Q: What surface of the target does this binder cover?

A: It covers a largely helical patch on a macro domain-containing protein from a Chloroflexota bacterium, where proline, cysteine and tyrosine side chains lie between charged residues. Every structure and binding effect here is computed, not measured.

Q: The target sequence is: MKEITGNLWTYLASWVAITTNGVVKRDGSAVMGRGVALQAARRFPCLPYELGARIRQHGNRVFVFPHYRLYTLPVKHRYWEEADLDLIASSCRQLAAMVPPDQTVYLVRPGCGAGRLAWQDVRPVIAPILDDRFFIVYLPGQ

The starting minibinder, 77 residues long, is: MLTESERSLFDEDGYIPADNPGNELSPKIIELSIRYLIEKGMPREQIREHLEQLKENLPPKFRPLIERLQRELEESR

Backbone model:
């Protein structure tokens, strides 16, 4: 696992992962109301409905959207809760198993934005799981 | 083909920017998103698969639009 400063969305020509929660609205859309999830929903207007359908069918787990070169990485069960470190670890294991060995994936510090976890608590848990295919992209001063 | 006004809705990477006031899901936005992917050279098989997934995943009110886009894709060469 490597760490770099930058903006996640500069890596859209590669593969990116965004952090998500497990709530699906009555209209079938996933809640993507804050942080990188909101930014993704605005870039990909159909994504909230695509994700909502996946969650309803398969539960709150990692999904891949190849047409967007995108993974969704659950860090919360519900959008109003703090991020769940056990869920983050489980999601990172799913992601590591899903990503092909020759693919590079860029993601933010899971659960450390709207999820309110400290990176110093998340890093030791996910660093043994995410190998050098994975780049943690963070802003200066984080 | 996209007009200049329609093209201005997309950023350099071909996605609708987060701060665009027209970014609510509508038949026009869905159609523009698909046409832009085609114009950027996404393979026809990937477009076809994406349209099948959208038909299943979007609210039923958008199904007639998706079916029209599917027909247009198969008629174009």
């Amino acid at each position: 696992m490597k760490e770099i400063t930058g903006n996640l969305w500069t890596y859209l020509a590669s593969w990116v992962a965004i952090t998500t929660n497990g709530v699906v609205k009555r209209d079938g859309s996933a809640v993507m109301g804050r942080g990188v999830a909101l930014q993704a929903a605005r870039r990909f207007p159909c994504l909230p409905y695509e994700l909502g359908a996946r969650i309803r069918q398969h539960g709150n787990r990692v999904f891949v959207f190849p047409h967007y070169r995108l993974y969704t990485l659950p860090v919360k069960h519900r959008y109003w809760e703090e991020a769940d470190l056990d869920l983050i670890a489980s999601s990172c294991r799913q992601l590591a198993a899903m990503v092909p060995p020759d693919q590079t994936v860029y993601l933010v510090r899971p659960g450390c934005g709207a999820g309110r976890l400290a990176w110093q608590d998340v890093r030791p848990v996910i660093a043994p799981i995410l190998d050098d295919r994975f780049f943690i992209v963070y802003l200066p001063g984080q | 083909m996209l007009t200049e006004s329609e093209r201005s809705l997309f950023d350099e990477d071909g996605y609708i920017p987060a701060d665009n006031p027209g970014n609510e899901l509508s038949p026009k936005i869905i159609e523009l998103s698909i046409r832009y992917l085609i114009e950027k050279g996404m393979p026809r098989e990937q477009i076809r698969e994406h349209l099948e997934q959208l038909k299943e995943n979007l609210p039923p009110k958008f199904r007639p639009l998706i079916e029209r886009l599917q027909r247009e894709l198969e008629e174009s060469r």

What happens to the binder with lysine in place of Ile16, glutamate in place of Met42 and phenylalanine in place of Leu58?

A: All three sit in loops. Ile16 rests on target Pro45, Met42 grazes target His67, and Leu58 lies against target Cys46 and Tyr49. Predicted binding is reduced, and no reliable pose emerges. Added charge or bulk may disturb the nonpolar contacts, but no single substitution can be blamed.

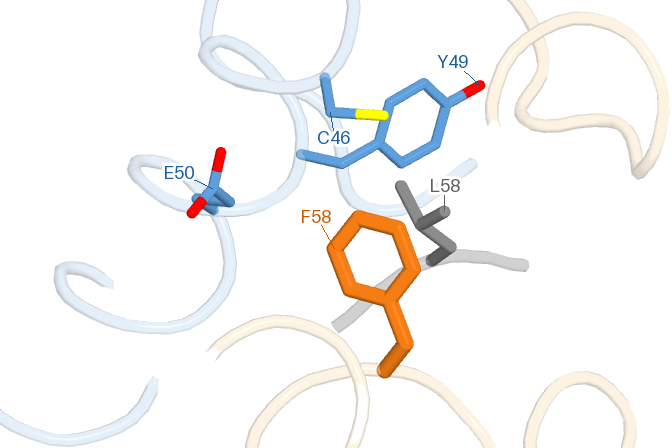
Phenylalanine (orange) in place of binder Leu58 (gray) is shown with target Cys46, Tyr49 and Glu50 (blue). These views use one predicted model apiece and draw its polar contacts as dashes; the text goes by what most predictions agree on, which may be fewer bonds.

Q: And isoleucine in place of Ser33?

A: This serine, in the binder's second helix, just reaches target Pro45. The variant is predicted to bind worse than the start. Its placement is uncertain, so contacts offer no explanation.

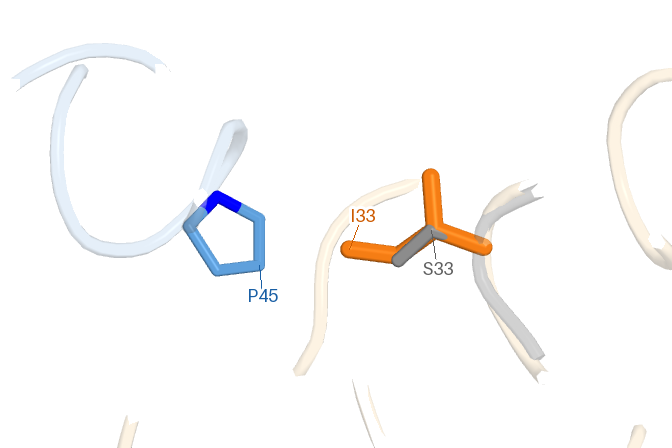
Isoleucine in place of Ser33 is overlaid on the earlier pose near target Pro45.

Q: What about glutamine in place of Asp13, glycine in place of Ala18 and valine in place of Leu25?

A: Among these loop residues, Asp13 has no steady partner, Ala18 meets target Arg42, and Leu25 covers target Pro45 and Tyr49. Computed binding goes down, without a dependable pose. The smaller residues at 18 and 25 may cover less surface.

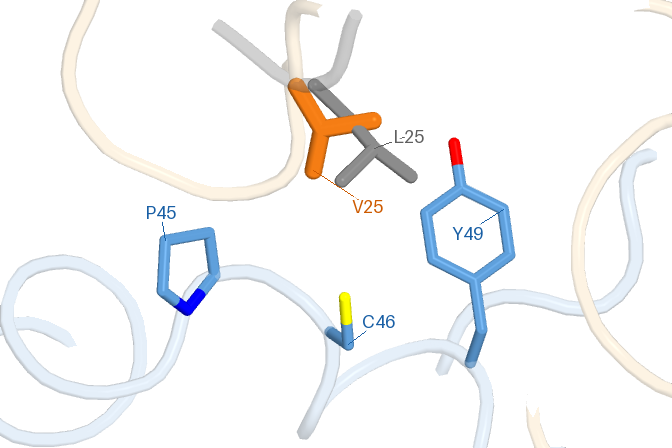
Valine in place of Leu25 appears with target Pro45, Cys46 and Tyr49.

Q: Suppose valine in place of Leu25 comes with glycine in place of Met1 and tyrosine in place of Ala18?

A: Met1, at the binder's tip, makes no lasting contact, while the other two touch the target as before. The predicted effect is negative, and the start remains the best design so far. The pose is unresolved. Valine may be too short, though it never appears alone.

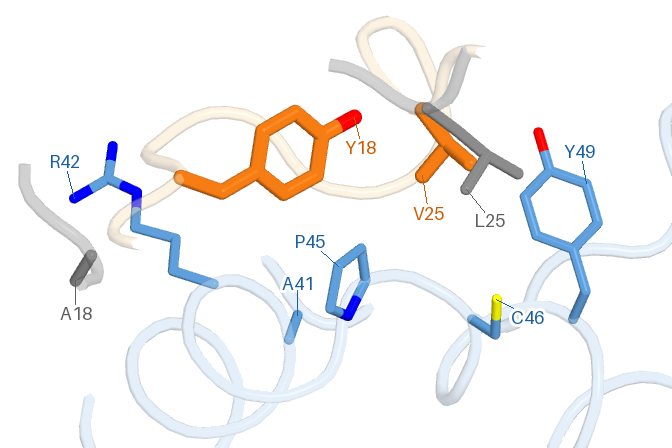
Tyrosine in place of Ala18 and valine in place of Leu25 are overlaid on the earlier pose near target Arg42, Pro45 and Tyr49.

Q: What does glutamate in place of Asp13 do?

A: The loop aspartate has no regular contact with the target. Predicted binding is improved, making this the best design so far. Glu13 forms a salt bridge with target Arg43, plausibly because its extra methylene carries the charge farther. The binder also shifts, and its Tyr15 leaves target Leu12.

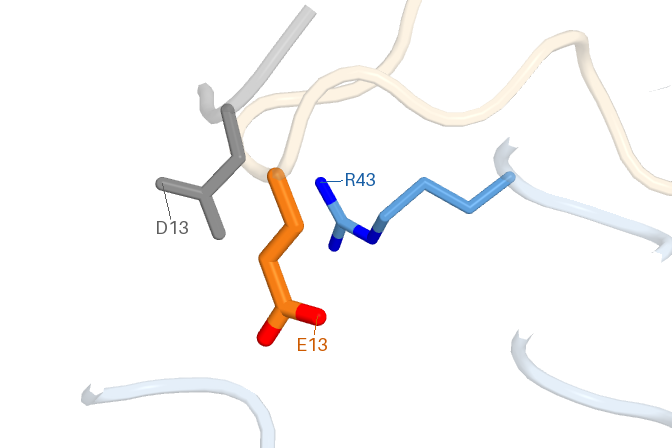
Glutamate in place of Asp13 is shown with target Arg43, the old binder overlaid on the new pose.

Q: With Glu13 kept, what about aspartate in place of Tyr15 and alanine in place of Leu58?

A: Tyr15 now leans from its loop onto target Arg43, and Leu58 still covers target Cys46 and Tyr49. Computed binding goes down sharply. No trustworthy pose results, perhaps because two large contacting side chains are lost together.

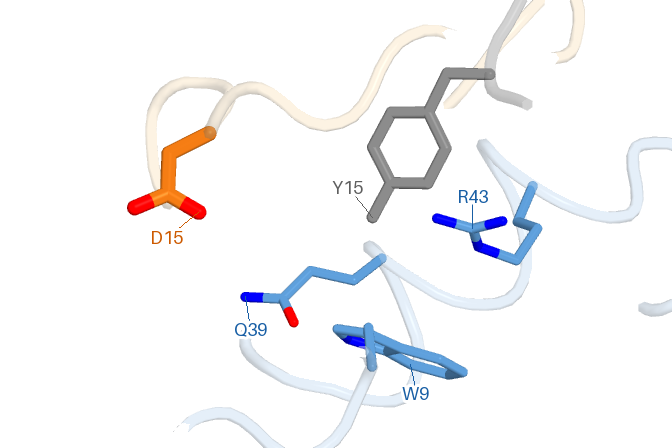
Aspartate in place of Tyr15 is overlaid on the earlier pose near target Trp9, Gln39 and Arg43.

Q: And tryptophan in place of Glu13, phenylalanine in place of Tyr15 and methionine in place of Leu54?

A: Glu13 and Tyr15 both engage target Arg43, while Leu54, in the third helix, meets target Cys46 and Glu50. The combination is computed to be strongly unfavorable, with no clear placement. Tryptophan cannot keep the salt bridge, which may contribute.

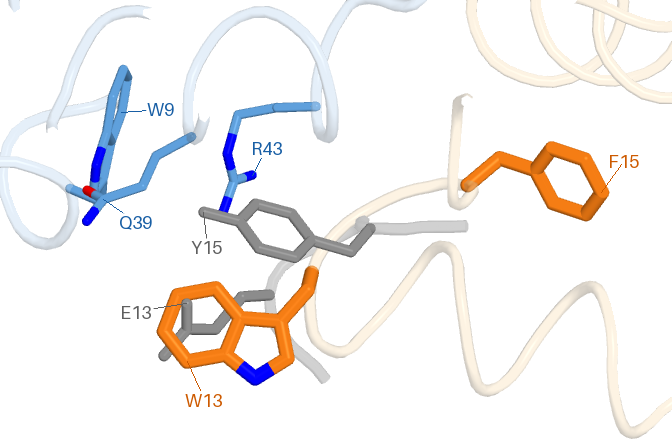
Tryptophan in place of Glu13 and phenylalanine in place of Tyr15 are overlaid on the earlier pose near target Trp9, Gln39 and Arg43.

Q: How about isoleucine in place of Leu25, serine in place of Met42 and aspartate in place of His50?

A: Leu25 sits on target Pro45 and Tyr49. Met42 and the third helix's His50 both contact target His67. This variant is predicted to bind much worse and cannot be placed reliably. Two short polar residues may leave that target histidine uncovered.

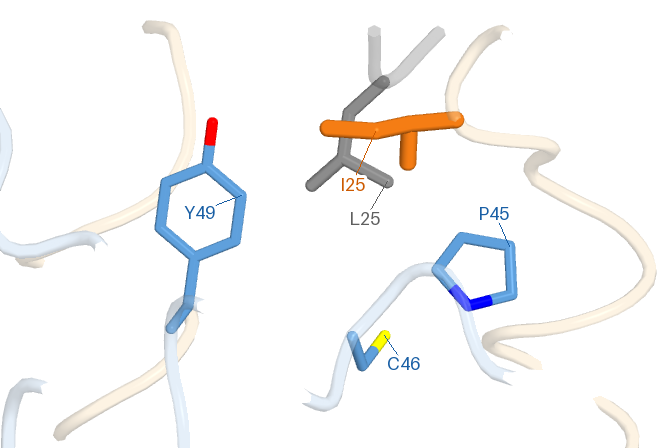
Isoleucine in place of Leu25 appears with target Pro45, Cys46 and Tyr49.

Q: What if aspartate in place of His50 comes with leucine in place of Pro59?

A: His50 touches target His67, and Pro59, in a loop, lies against target Tyr49. Predicted binding is greatly reduced, again with an uncertain pose. Repulsion between aspartate and nearby target Glu50 would fit both variants carrying it, though neither isolates it.

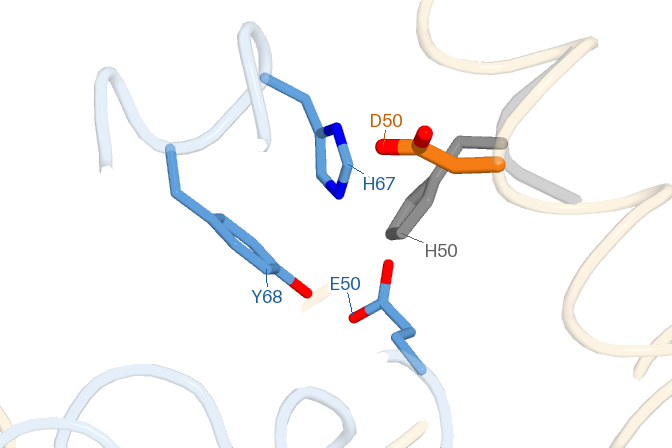
Aspartate in place of His50 is overlaid on the earlier pose near target Glu50, His67 and Tyr68.

Q: And aspartate in place of Asn57?

A: Asn57, in the third helix, rests on target Ala53. The predicted effect is positive, and the substitution is carried forward. The binder shifts, with Asp57 touching target Ala53 and Glu50. Neighboring negative charges should repel, so the benefit may come from the new fit, but the contacts do not settle it.

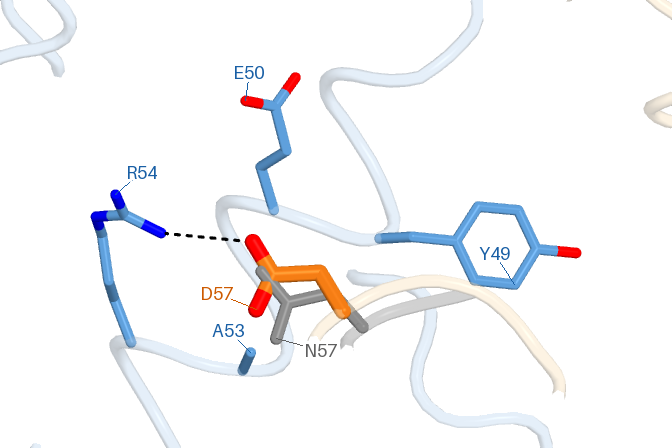
Aspartate in place of Asn57 is shown with target Tyr49, Glu50, Ala53 and Arg54.

Q: What follows from phenylalanine in place of Tyr15, alanine in place of Leu37 and arginine in place of Met42?

A: Tyr15 now only brushes target Arg42 and Arg43. Leu37, in the second helix, contacts target Tyr68, and Met42 contacts target His67. Computed binding goes up, and all three are kept.

In a shifted pose, Phe15 nestles against target Phe44 and Tyr68, an aromatic setting that may suit a ring without a hydroxyl. Ala37 has no steady contact, and binder Arg42 approaches the like-charged target Arg69. Glu13 gains a salt bridge to that arginine and touches target Ala13. Binder Ala18 reaches target Gln39, while binder Ile30 leaves target Cys46. Since Phe15 also occurs in an unfavorable variant, any benefit probably depends on its surroundings.

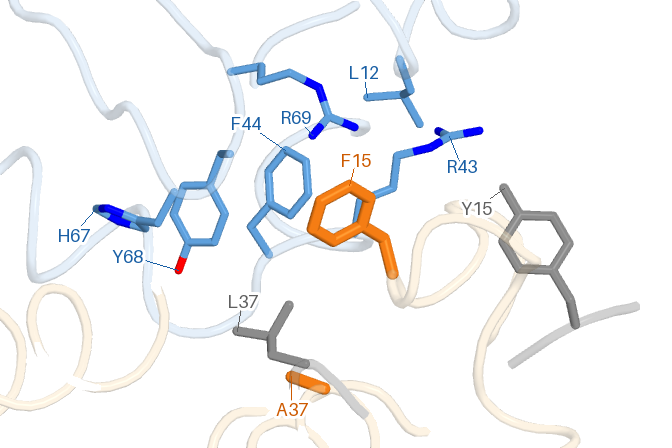
Phenylalanine in place of Tyr15 and alanine in place of Leu37 appear with target Phe44, Tyr68 and Arg69, the old binder overlaid on the new pose.

Q: What about serine in place of Asn20, isoleucine in place of Ser33 and arginine in place of His50?

A: Neither the loop's Asn20 nor Ser33 has a steady partner here. His50 touches and hydrogen-bonds to target His67 and Tyr68. The variant is predicted to bind better and becomes the best design so far.

Arg50 forms a salt bridge with target Glu50, still touching both rings and hydrogen-bonding to the tyrosine. Ile33 settles on target Pro45, and Ser20 skims target Arg42. Phe15 gains target His67, while Glu13 loses target Ala13. Charge pairing may help, consistent with the aspartate results at binder position 50. Isoleucine, unfavorable alone earlier, may suit the shifted pose or simply be outweighed.

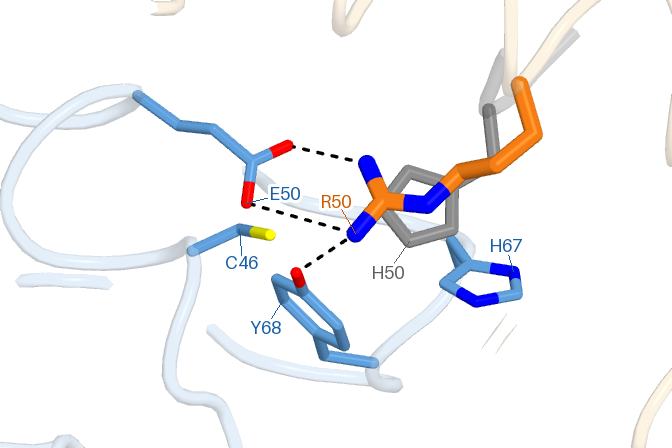
Arginine in place of His50 is shown with target Cys46, Glu50, His67 and Tyr68.

Q: And glycine in place of Ala18?

A: The alanine now contacts target Trp9, Gln39 and Arg43. The predicted effect is strongly negative. Glycine only grazes target Gln39, Arg42 and Arg43. Phe15 loses target Arg43 and His67, and Ile16 loses its backbone hydrogen bond to target Arg43, although Arg50 gains a hydrogen bond to target His67. Removing the methyl group may loosen this particular loop sequence.

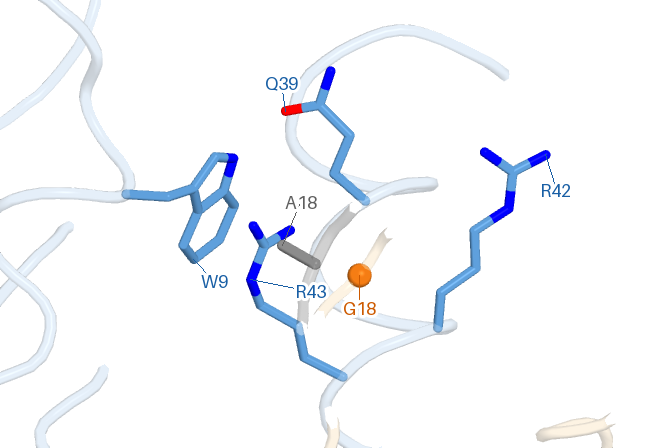
Glycine in place of Ala18 appears with target Trp9, Gln39, Arg42 and Arg43.

Q: How about leucine in place of Ile30, phenylalanine in place of Leu54 and glutamate in place of Leu58?

A: All three meet target Cys46, the second helix's Ile30 only faintly. Leu54 also touches target Glu50, and Leu58 target Tyr49. Predicted binding is much reduced, with no credible pose. A bulky ring and a charge may fit poorly around the cysteine.

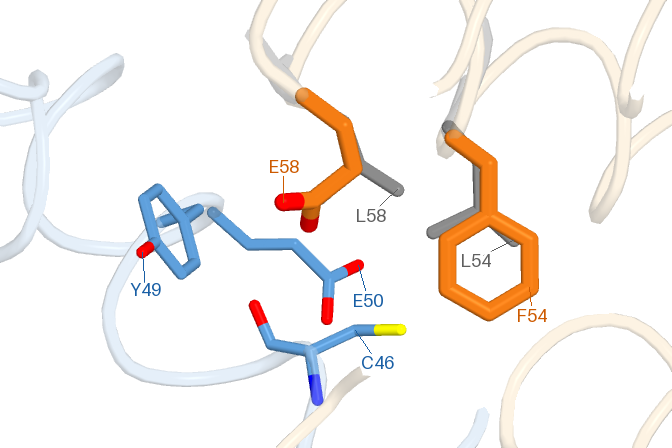
Glutamate in place of Leu58 and phenylalanine in place of Leu54 are overlaid on the earlier pose near target Cys46, Tyr49 and Glu50.

Q: What of leucine in place of Ile33, leucine in place of Arg50 and arginine in place of Gln53?

A: Ile33 covers target Pro45, Arg50 engages target Glu50, His67 and Tyr68, and the third helix's Gln53 has no stable partner. Together the substitutions are computed to be highly unfavorable.

Leu33 keeps the proline contact, but Leu50 retains only target His67. Arg53 takes over the salt bridge to target Glu50 while nearing the positive target Arg54. Binder Arg42 gains a hydrogen bond to the backbone of target His67, and Ala18 loses target Arg43. The relocated bridge may not make up for repulsion and the lost tyrosine contacts.

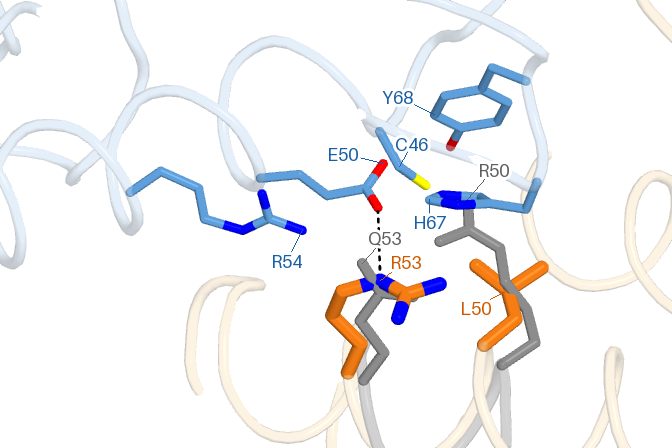
Leucine in place of Arg50 and arginine in place of Gln53 appear with target Glu50, Arg54, His67 and Tyr68.

Q: And arginine in place of Pro17 with glycine in place of Ala18?

A: In this loop, Pro17 lightly touches target Arg43, and Ala18 contacts target Trp9, Gln39 and Arg43. Predicted binding is improved, and both are kept.

Arg17 finds no steady partner, and Gly18 only brushes target Arg42 and Arg43. Glu13 regains target Ala13, and Arg50 hydrogen-bonds to target His67. Target Arg43 loses a salt bridge with binder Asp11, contact with Phe15 and a hydrogen bond to Ile16's backbone. These contacts do not readily explain the gain. Since glycine alone is strongly unfavorable, replacing the proline seems decisive, perhaps by letting the loop rearrange.

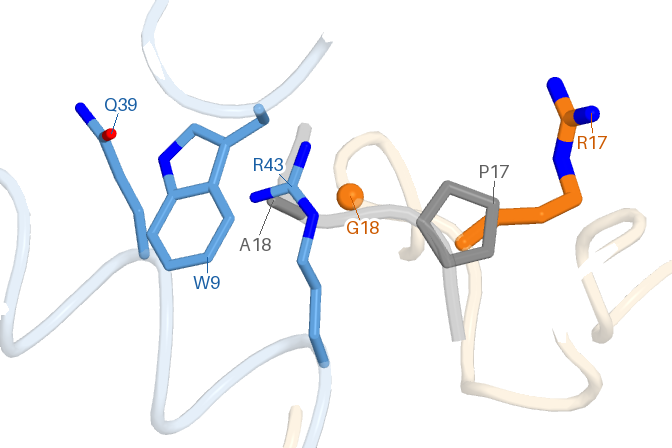
Arginine in place of Pro17 and glycine in place of Ala18 appear with target Trp9, Gln39 and Arg43.

Q: Which design is best overall?

A: That variant, which has a confidently modelled interface and is predicted to bind far better than the start: MLTESERSLFDEEGFIRGDSPGNELSPKIIELIIRYAIEKGRPREQIRERLEQLKEDLPPKFRPLIERLQRELEESR

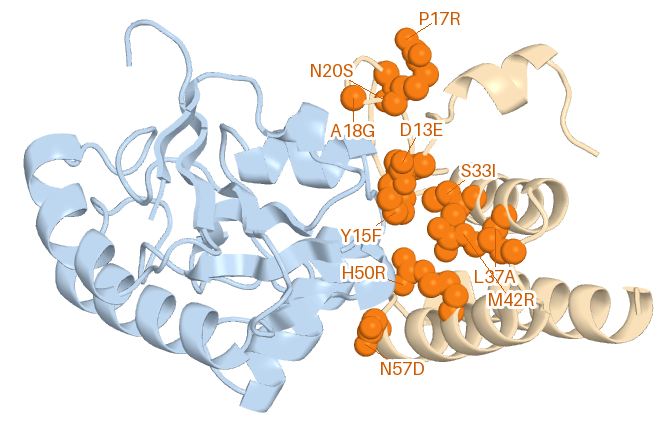
The final complex shows the target in pale blue and the binder in pale orange, with side chains that differ from the start as orange spheres.

Q: What does this target want from a binder?

A: The predictions favor nonpolar side chains over target Pro45, Cys46 and Tyr49, supplied by binder Ile16, Leu25, Ile29, Ile33, Leu54, Leu58 and Pro59. Ile16 also pairs backbone to backbone with target Arg43.

Around that center, they favor glutamate at binder position 13 reaching target Arg69, an aromatic ring at 15 against target Phe44, His67 and Tyr68, and arginine at 50 linking target Glu50, His67 and Tyr68. Aspartate is preferred to asparagine at 57, despite the neighboring negative charge.

They disfavor variants that shrink, enlarge or charge the central leucines, or put aspartate or leucine at binder position 50, although that evidence comes from combined substitutions. Isoleucine at 33 and glycine at 18 are favored only in combination, the glycine only alongside arginine at 17.